The target is the DUF5615 family PIN-like protein from an Anaerolineae bacterium.

Target sequence: MNREPPRLILDEHIWRGLVKIFSVEGYDVVHIVDLGGRGMSDSEVMALAEQENRVVLTFNSRDYVPLAIGWFEQAREHPGVLLSPELSRGELQRRIRVFLENTAADDMCNQIRWLSDFTTG

Starting binder, a 70-residue minibinder: MSRAELKRKIKRLKRQYAQLVEYLERELAALAGDDSPEAEERKAEIRAQLERIRVKFEEFLAELEAELAQ

Backbone model:
């Protein structure tokens, strides 16, 4: 069983500072802008995430969940989608940390998860 | 593929399907009480999509279960 934490790709609107914060903690986190992906469509971001075996973290459930449904209809697998409301930088950091500490990459395969499920007391 | 791997794939498929159904049913429920032509069209679209993913789910599950039975 693969218990490695998920590798993340952060959507364009997410604070880039999270890359350094989680990289120092030993996690593999990248931002779409650092991959030259500014202006990519959500479909293109999903395809890049698939290629790199990364979970997409995004504020945009309205676009990403329909994409994931379409991928299901096409029998196309994805590494996972992590959805969040817009949150303060601190709260976002706290929830992402809980996610990374408690989730294996294999558990995210084809899954849609909500960052609201990853709070601490 | 091993039997253990097939069982894990079946479990993930069921979880994936349940997530997609839950999303679409939540969208449908949010339109409850809205009888506008636009809302009725959207409800019909959601119901059609629920049917399509149900058919796909049953196809994918049958393929995995057939492989497991070998």
């Amino acid at each position: 069983m693969n218990r490695e934490p998920p590798r993340l790709i952060l959507d364009e609107h997410i604070w880039r500072g999270l890359v350094k914060i989680f990289s120092v903690e030993g996690y593999d986190v990248v931002h779409i802008v650092d991959l030259g992906g500014r202006g990519m469509s959500d479909s293109e971001v999903m395809a890049l995430a698939e290629q790199e075996n990364r979970v997409v973290l995004t504020f945009n459930s309205r676009d990403y969940v329909p994409l994931a449904i379409g991928w299901f209809e096409q029998a196309r697998e994805h590494p996972g989608v992590l959805l969040s409301p817009e949150l303060s930088r601190g709260e976002l950091q706290r929830r992402i940390r809980v996610f990374l500490e408690n989730t294996a990459a294999d558990d995210m395969c084809n899954q849609i998860r909500w960052l609201s499920d990853f709070t601490t007391g | 593929m091993s039997r253990a791997e097939l069982k894990r794939k079946i479990k993930r498929l069921k979880r994936q399907y349940a997530q997609l159904v839950e999303y679409l049913e939540r969208e449908l429920a949010a339109l409850a009480g809205d009888d506008s032509p636009e809302a009725e069209e959207r409800k019909a679209e959601i119901r059609a999509q629920l049917e399509r993913i149900r058919v796909k789910f049953e196809e994918f599950l049958a393929e995995l279960e057939a492989e497991l039975a070998q």

All structures and binding effects described here are computed, not measured.

## Round 1: Q19->T and I53->Y

The predicted interaction with the target suffers greatly under Q19->T and I53->Y, so the starting design remains the template. On binder helix 1, T19 keeps a hydrogen bond to target Q111 but loses the one to the I112 backbone. On helix 2, Y53 trades the target's F72 for I69, while binder Y23, L24 and Q49 all lose I69. The bulky ring may be displacing its neighbors.

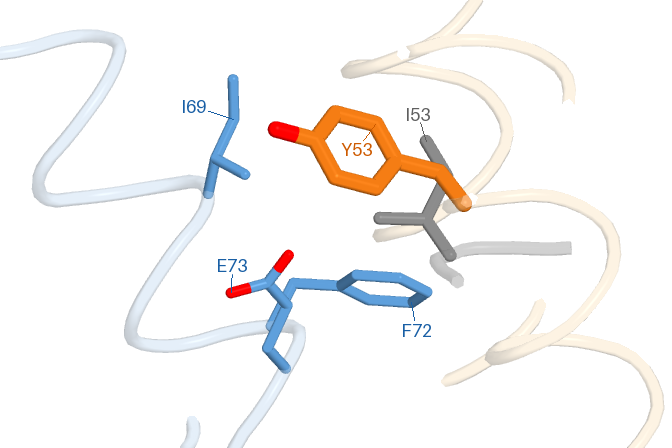
I53->Y beside target I69, F72 and E73, with the old side chain gray, the new one orange and target residues blue. These views use one predicted model apiece and draw its polar contacts as dashes; the discussion ignores those that don't recur across predictions.

## Round 2: L20->E and R52->K

With L20->E and R52->K, computed target engagement is comparable to the template's, and neither is kept. E20, on helix 1, lies against target I69 and F72 as leucine did, perhaps through its methylene groups. K52, on helix 2, gives up arginine's salt bridge to target E73, which suggests that this bridge is dispensable.

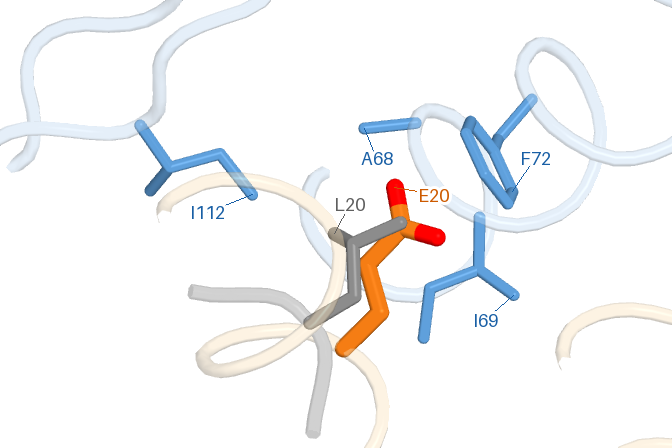
L20->E with target A68, I69, F72 and I112.

## Round 3: R15->L and L20->M

R15->L and L20->M are predicted to stabilize the complex, and both enter the template. On helix 1, R15 rested on target Q111 with its charge close to the like-charged R113; neutral L15 only grazes Q111. M20 retains leucine's contacts with target I69 and F72. Removing the arginine may ease repulsion, or the flexible methionine may fit better, but the two effects cannot be separated.

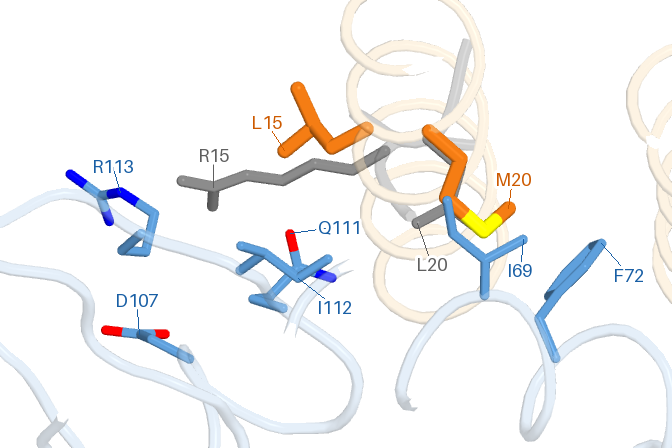
L20->M and R15->L with target I69, F72, D107, Q111, I112 and R113.

## Round 4: M20->F and F57->V

Introduced into the template, M20->F and F57->V produce a predicted loss in binding and are dropped. F20 adds target A68 to methionine's contacts, and V57, on helix 2, meets the target's F72, which phenylalanine hardly reached. Binder R12 exchanges its backbone hydrogen bond to target Q111 for other polar contacts. A rigid ring at position 20 may disturb the seating of helix 1.

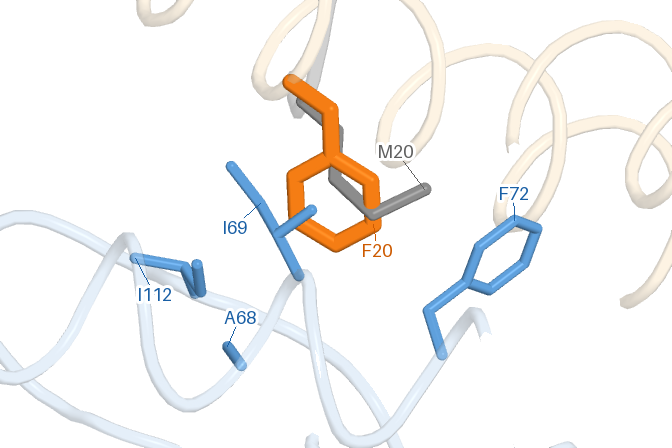
M20->F with target A68, I69, F72 and I112.

## Round 5: L13->V and Q16->L

Modelled binding under L13->V and Q16->L, both on helix 1, is severely impaired, and the template stands. The shorter V13 all but loses the target's F72. L16 touches target F72 and N110 as glutamine did, but has no amide to offer a partly polar site. Either lost reach or lost polarity could be responsible.

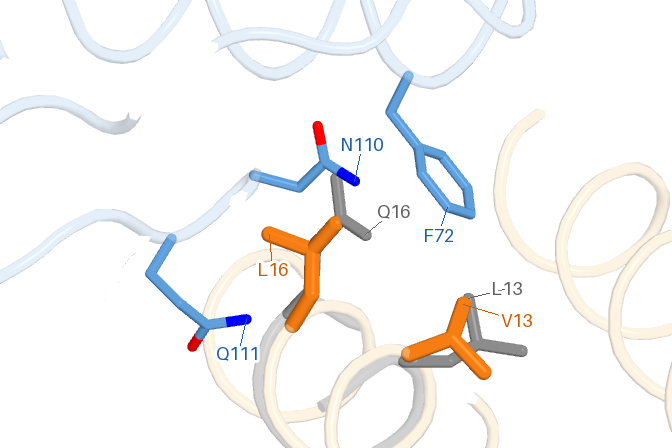
Q16->L and L13->V with target F72, N110 and Q111.

## Round 6: Y23->R and L24->A

After Y23->R and L24->A, predicted binding is far worse than the template's, and the pair is discarded. On helix 1, Y23 covered target V65, P66 and I69, whereas R23 holds only V65. A24 is too short to keep leucine's contact with I69. Uncovering this hydrophobic patch and placing a charge beside it probably explains the loss.

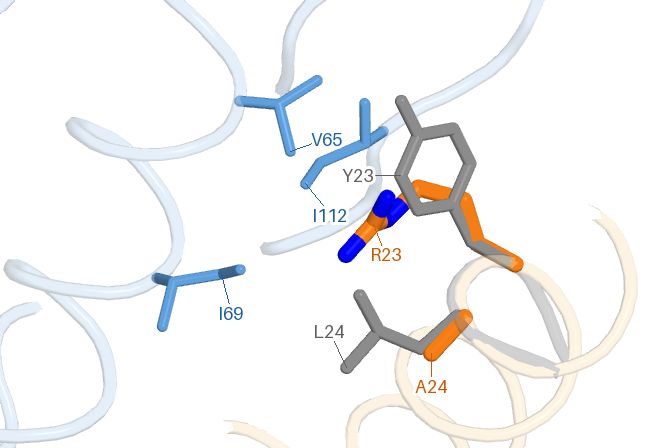
Y23->R and L24->A with target V65, I69 and I112, the old binder laid onto the new pose.

## Round 7: L15->K and R52->Q

The modelled interaction is essentially unaffected by L15->K and R52->Q, so the template is retained. K15, like leucine, only brushes target Q111, and Q52 forfeits the salt bridge to target E73. That bridge again looks optional. Since a positive charge returns to position 15 without evident cost, charge alone is a doubtful explanation for round 3.

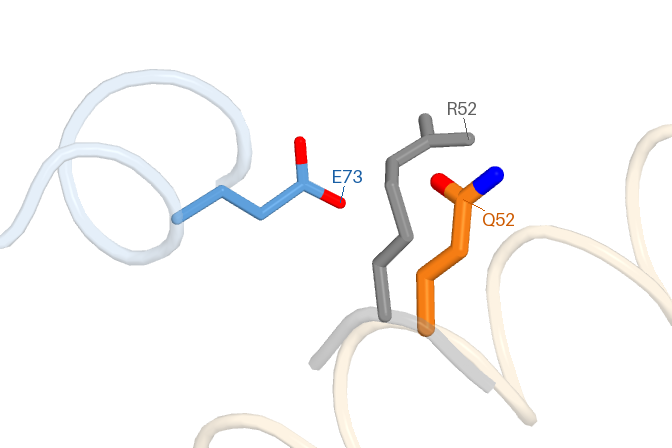
R52->Q with target E73.

## Round 8: L15->A and Q49->R

L15->A and Q49->R leave predicted engagement close to the template's and are not adopted. A15 remains on the fringe of target Q111. On helix 2, R49 keeps glutamine's contact with target I69 and replaces its hydrogen bond to E73 with a salt bridge. Solvent may screen this charge pair enough that it adds little.

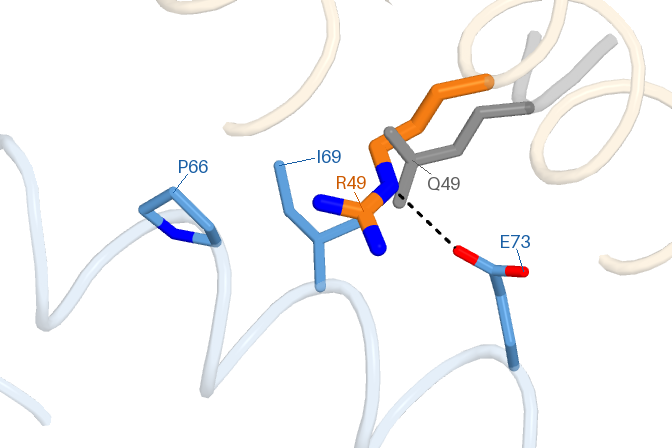
Q49->R with target P66, I69 and E73.

## Round 9: M20->F and F57->L

The computed outcome of M20->F with F57->L is a less stable complex, and the template stays. F20 spreads beyond target I69 and F72 to A68 and I112, while L57 makes as little contact with F72 as its predecessor. This repeated loss casts suspicion on the ring at position 20, although both rounds also remove binder F57, which may support the fold.

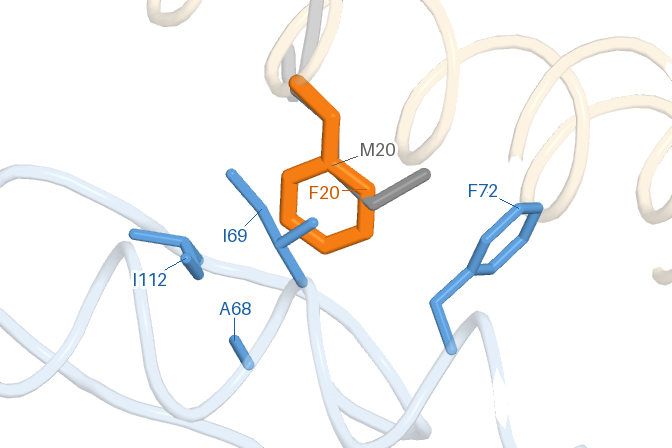
M20->F with target A68, I69, F72 and I112.

## Round 10: I53->M and F57->I

Placed in the template, I53->M and F57->I bring a predicted loss in binding and are set aside. M53 keeps the target's F72 but exchanges E73 for I69, and I57 gains contact with F72. Binder Q49 loses its hydrogen bond to target E73, and R52 its packing there. Compact, branched isoleucine at position 53 may hold helix 2 better against this residue.

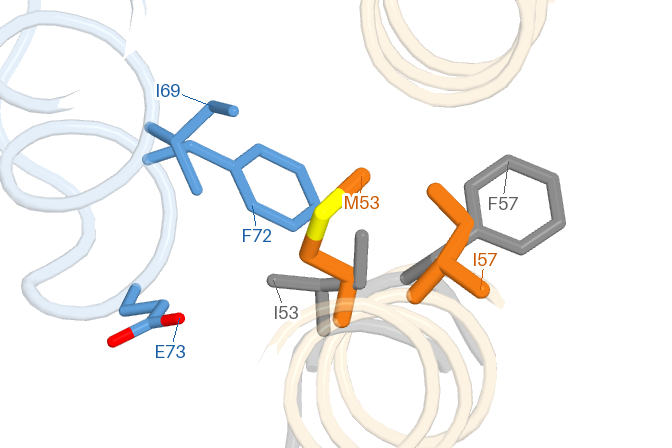
I53->M and F57->I with target I69, F72 and E73.

## Round 11: R12->E and Q16->T

Under R12->E and Q16->T, binding is expected to be impaired, leaving the template in place. On helix 1, E12 keeps its backbone hydrogen bond to target Q111 but loses the salt bridge to D106, bringing a negative charge toward an acidic loop end. T16 keeps the target's F72 and forms hydrogen bonds to Q111 and the N110 backbone. These new bonds apparently fail to compensate.

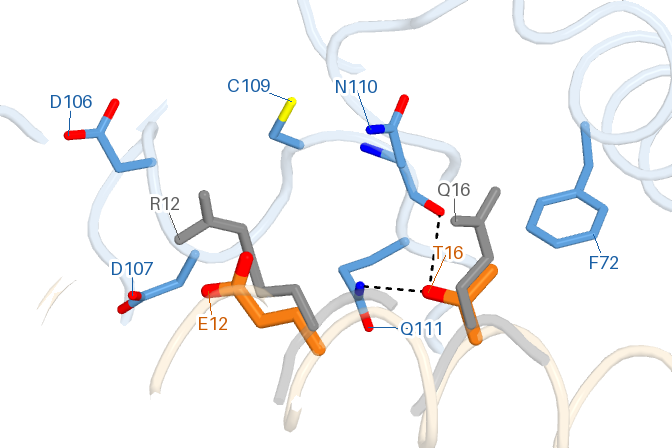
R12->E and Q16->T with target F72, D106, D107, C109, N110 and Q111.

## Round 12: Q19->A and F60->R

After Q19->A and F60->R, predicted binding is better than the template's, and both changes are carried forward. A19 gives up the hydrogen bond to the target's I112 backbone. On helix 2, F60 lay against target F72 and A75, whereas R60 has no lasting contact. The contacts do not explain the gain, though alanine's preference for helices could contribute.

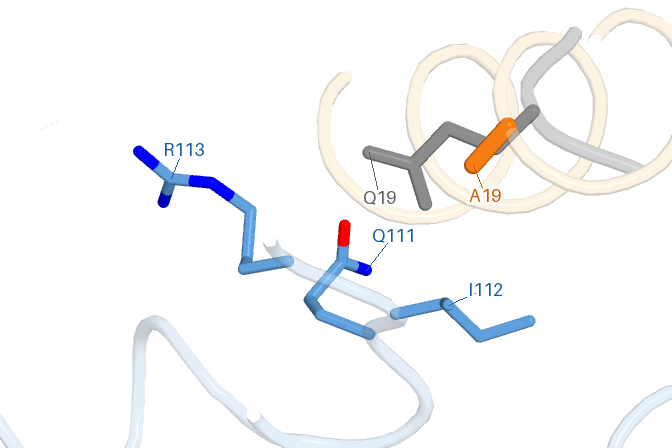
Q19->A with target Q111, I112 and R113.

## Round 13: Y23->L and K56->N

The computed interaction suffers with Y23->L and K56->N, and neither is kept. L23 holds target V65 but leaves P66 for L83 and I112, while N56, on helix 2, adds E73 to lysine's contact with F72. The binder shifts, and its R12 loses hold of target D107 and Q111. The ring at position 23 may help fix the binder's placement.

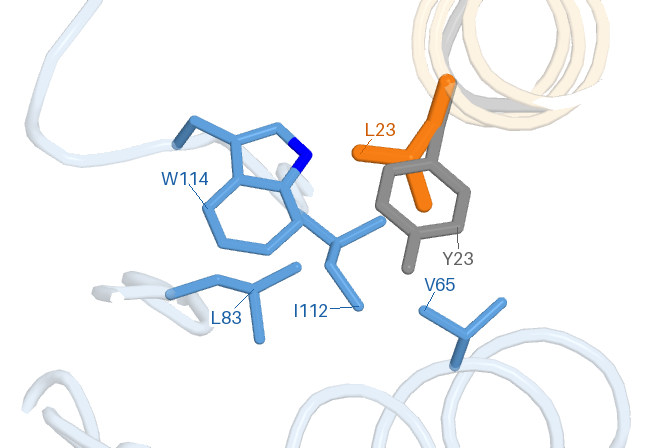
Y23->L with target V65, L83, I112 and W114, the old binder laid onto the new pose.

## Round 14: Y23->F and K56->I

With Y23->F and K56->I, modelled engagement is comparable to that of the template, which is retained. F23 reproduces tyrosine's packing against target V65 and P66, and I56 touches E73 as well as F72. The ring therefore seems to matter more than the hydroxyl at position 23, and position 56 appears not to need a charge.

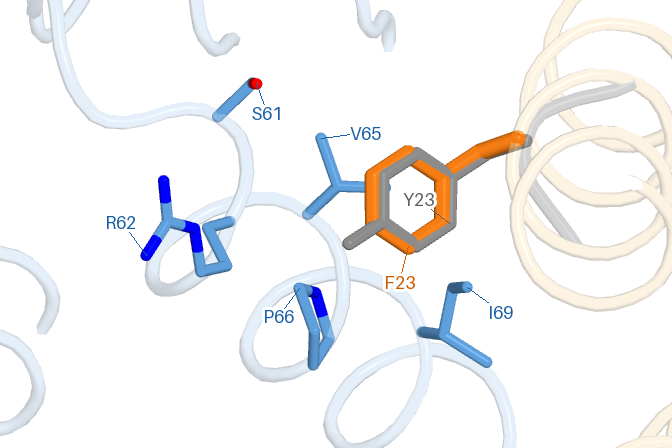
Y23->F with target S61, R62, V65, P66 and I69.

## Round 15: Q49->T and V55->P

Q49->T and V55->P leave the predicted complex about as stable as before and are not carried forward. The shorter T49 loses the hydrogen bond to target E73 and scarcely reaches I69. Position 55, on helix 2, has no steady target contact with either residue. Proline usually strains a helix, so its tolerance here deserves caution.

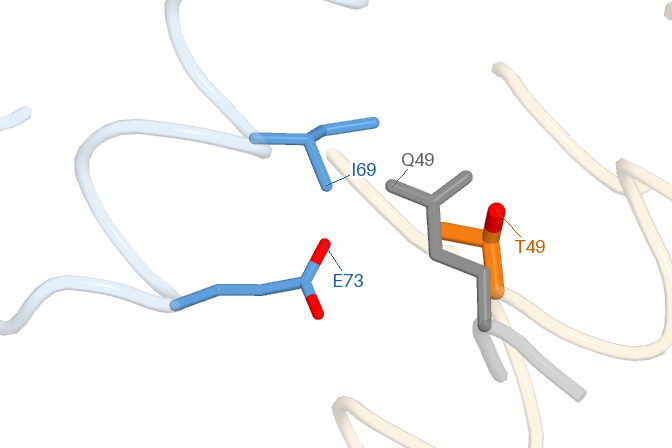
Q49->T with target I69 and E73.

## Round 16: Q16->K and K56->T

Introduced into the template, Q16->K and K56->T cause a large predicted loss in binding and are rejected. K16 still meets target F72 and N110, and T56 still meets F72, so the contacts offer little explanation. With leucine, threonine and lysine all appearing in weaker designs, position 16 may need the length and neutral amide of glutamine.

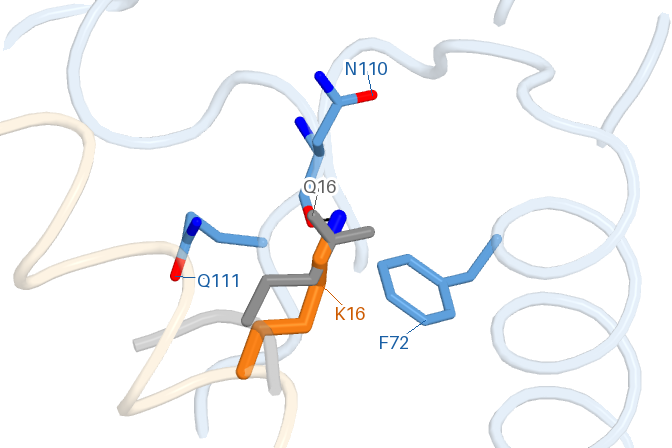
Q16->K with target F72, N110 and Q111.

## Round 17: R12->K and Y23->M

Predicted binding is impaired under R12->K and Y23->M, and the template holds. K12 preserves the salt bridge to target D106 but loses arginine's packing against D106 and D107. M23 keeps target V65 and trades P66 for I112. Each change replaces a flat group with a narrow chain, which may cover the surface less well.

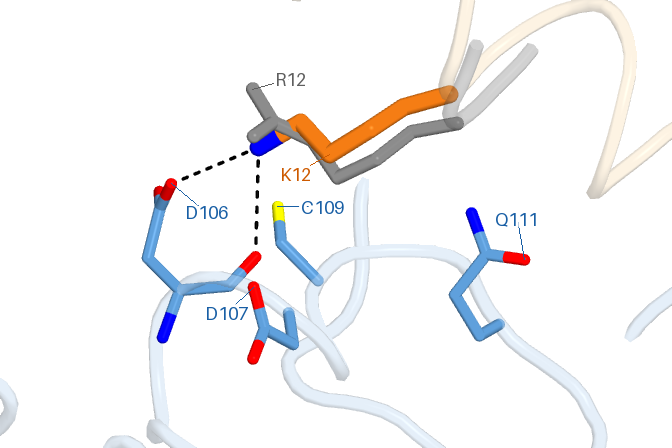
R12->K with target D106, D107, C109 and Q111.

## Round 18: R12->A and I53->L

After R12->A and I53->L, computed binding is worse than the template's, and both are dropped. A12 retains only the backbone hydrogen bond to target Q111, abandoning D106 and D107. L53 adds target I69 to isoleucine's contacts with F72 and E73. The missing arginine is a plausible cause, though the altered branching at position 53 may also count.

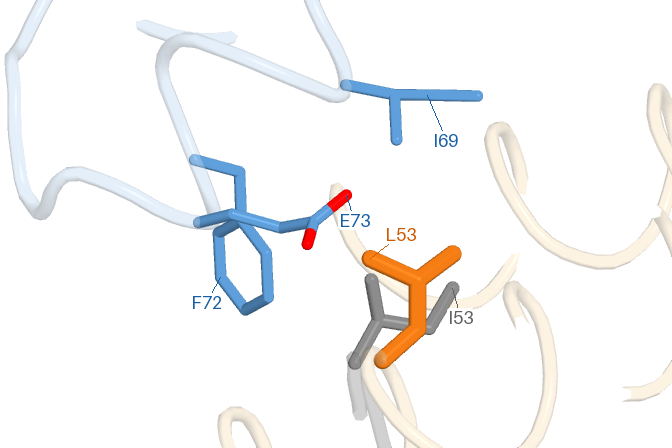
I53->L with target I69, F72 and E73.

## Round 19: M20->I and Y23->A

The predicted interaction suffers under M20->I and Y23->A, so the template is unchanged. I20 keeps target I69 and F72, while A23 keeps V65 but leaves P66 for I112 and W114. The binder shifts, moving its R12 salt bridge from target D106 to E77. As in round 13, losing the ring seems to let helix 1 settle elsewhere.

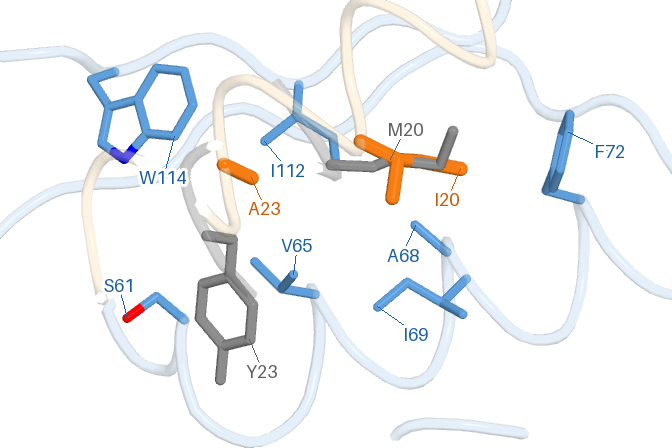
Y23->A and M20->I with target S61, V65, A68, I69, F72, I112 and W114.

## The design and its target

The best design is the template from round 12, carrying R15->L, Q19->A, L20->M and F60->R. Its modelled interface is confident, and its predicted binding is far better than that of the start.

Final sequence: MSRAELKRKIKRLKLQYAAMVEYLERELAALAGDDSPEAEERKAEIRAQLERIRVKFEERLAELEAELAQ

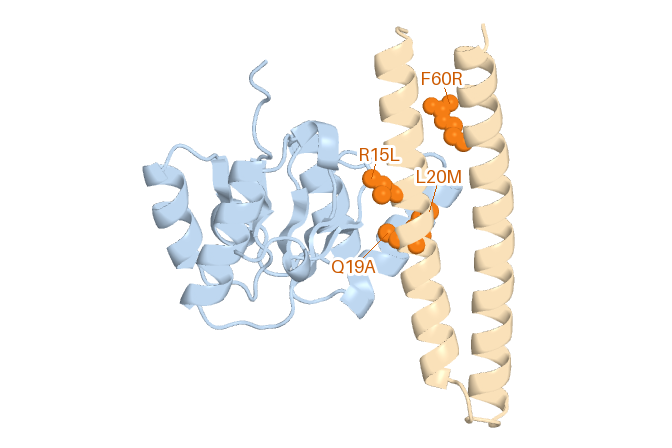
The whole final complex, with the target pale blue, the binder pale orange and side chains that differ from the start as orange spheres.

The predictions favor a binder that covers the target's hydrophobic V65, P66, I69 and F72 with an aromatic ring at position 23, methionine at 20, leucine at 24 and isoleucine at 53. On the polar side, they favor arginine at 12 against target D106 and D107, and glutamine at 16 between target F72 and N110. Because changes come in pairs, each preference is an inference.

Binder positions 15, 49 and 52 tolerate varied side chains, and salt bridges to target E73 bring no evident benefit. The predictions argue against removing the ring at 23, replacing R12 or Q16, or putting an aromatic ring at 20 or 53, even when doing so adds contacts.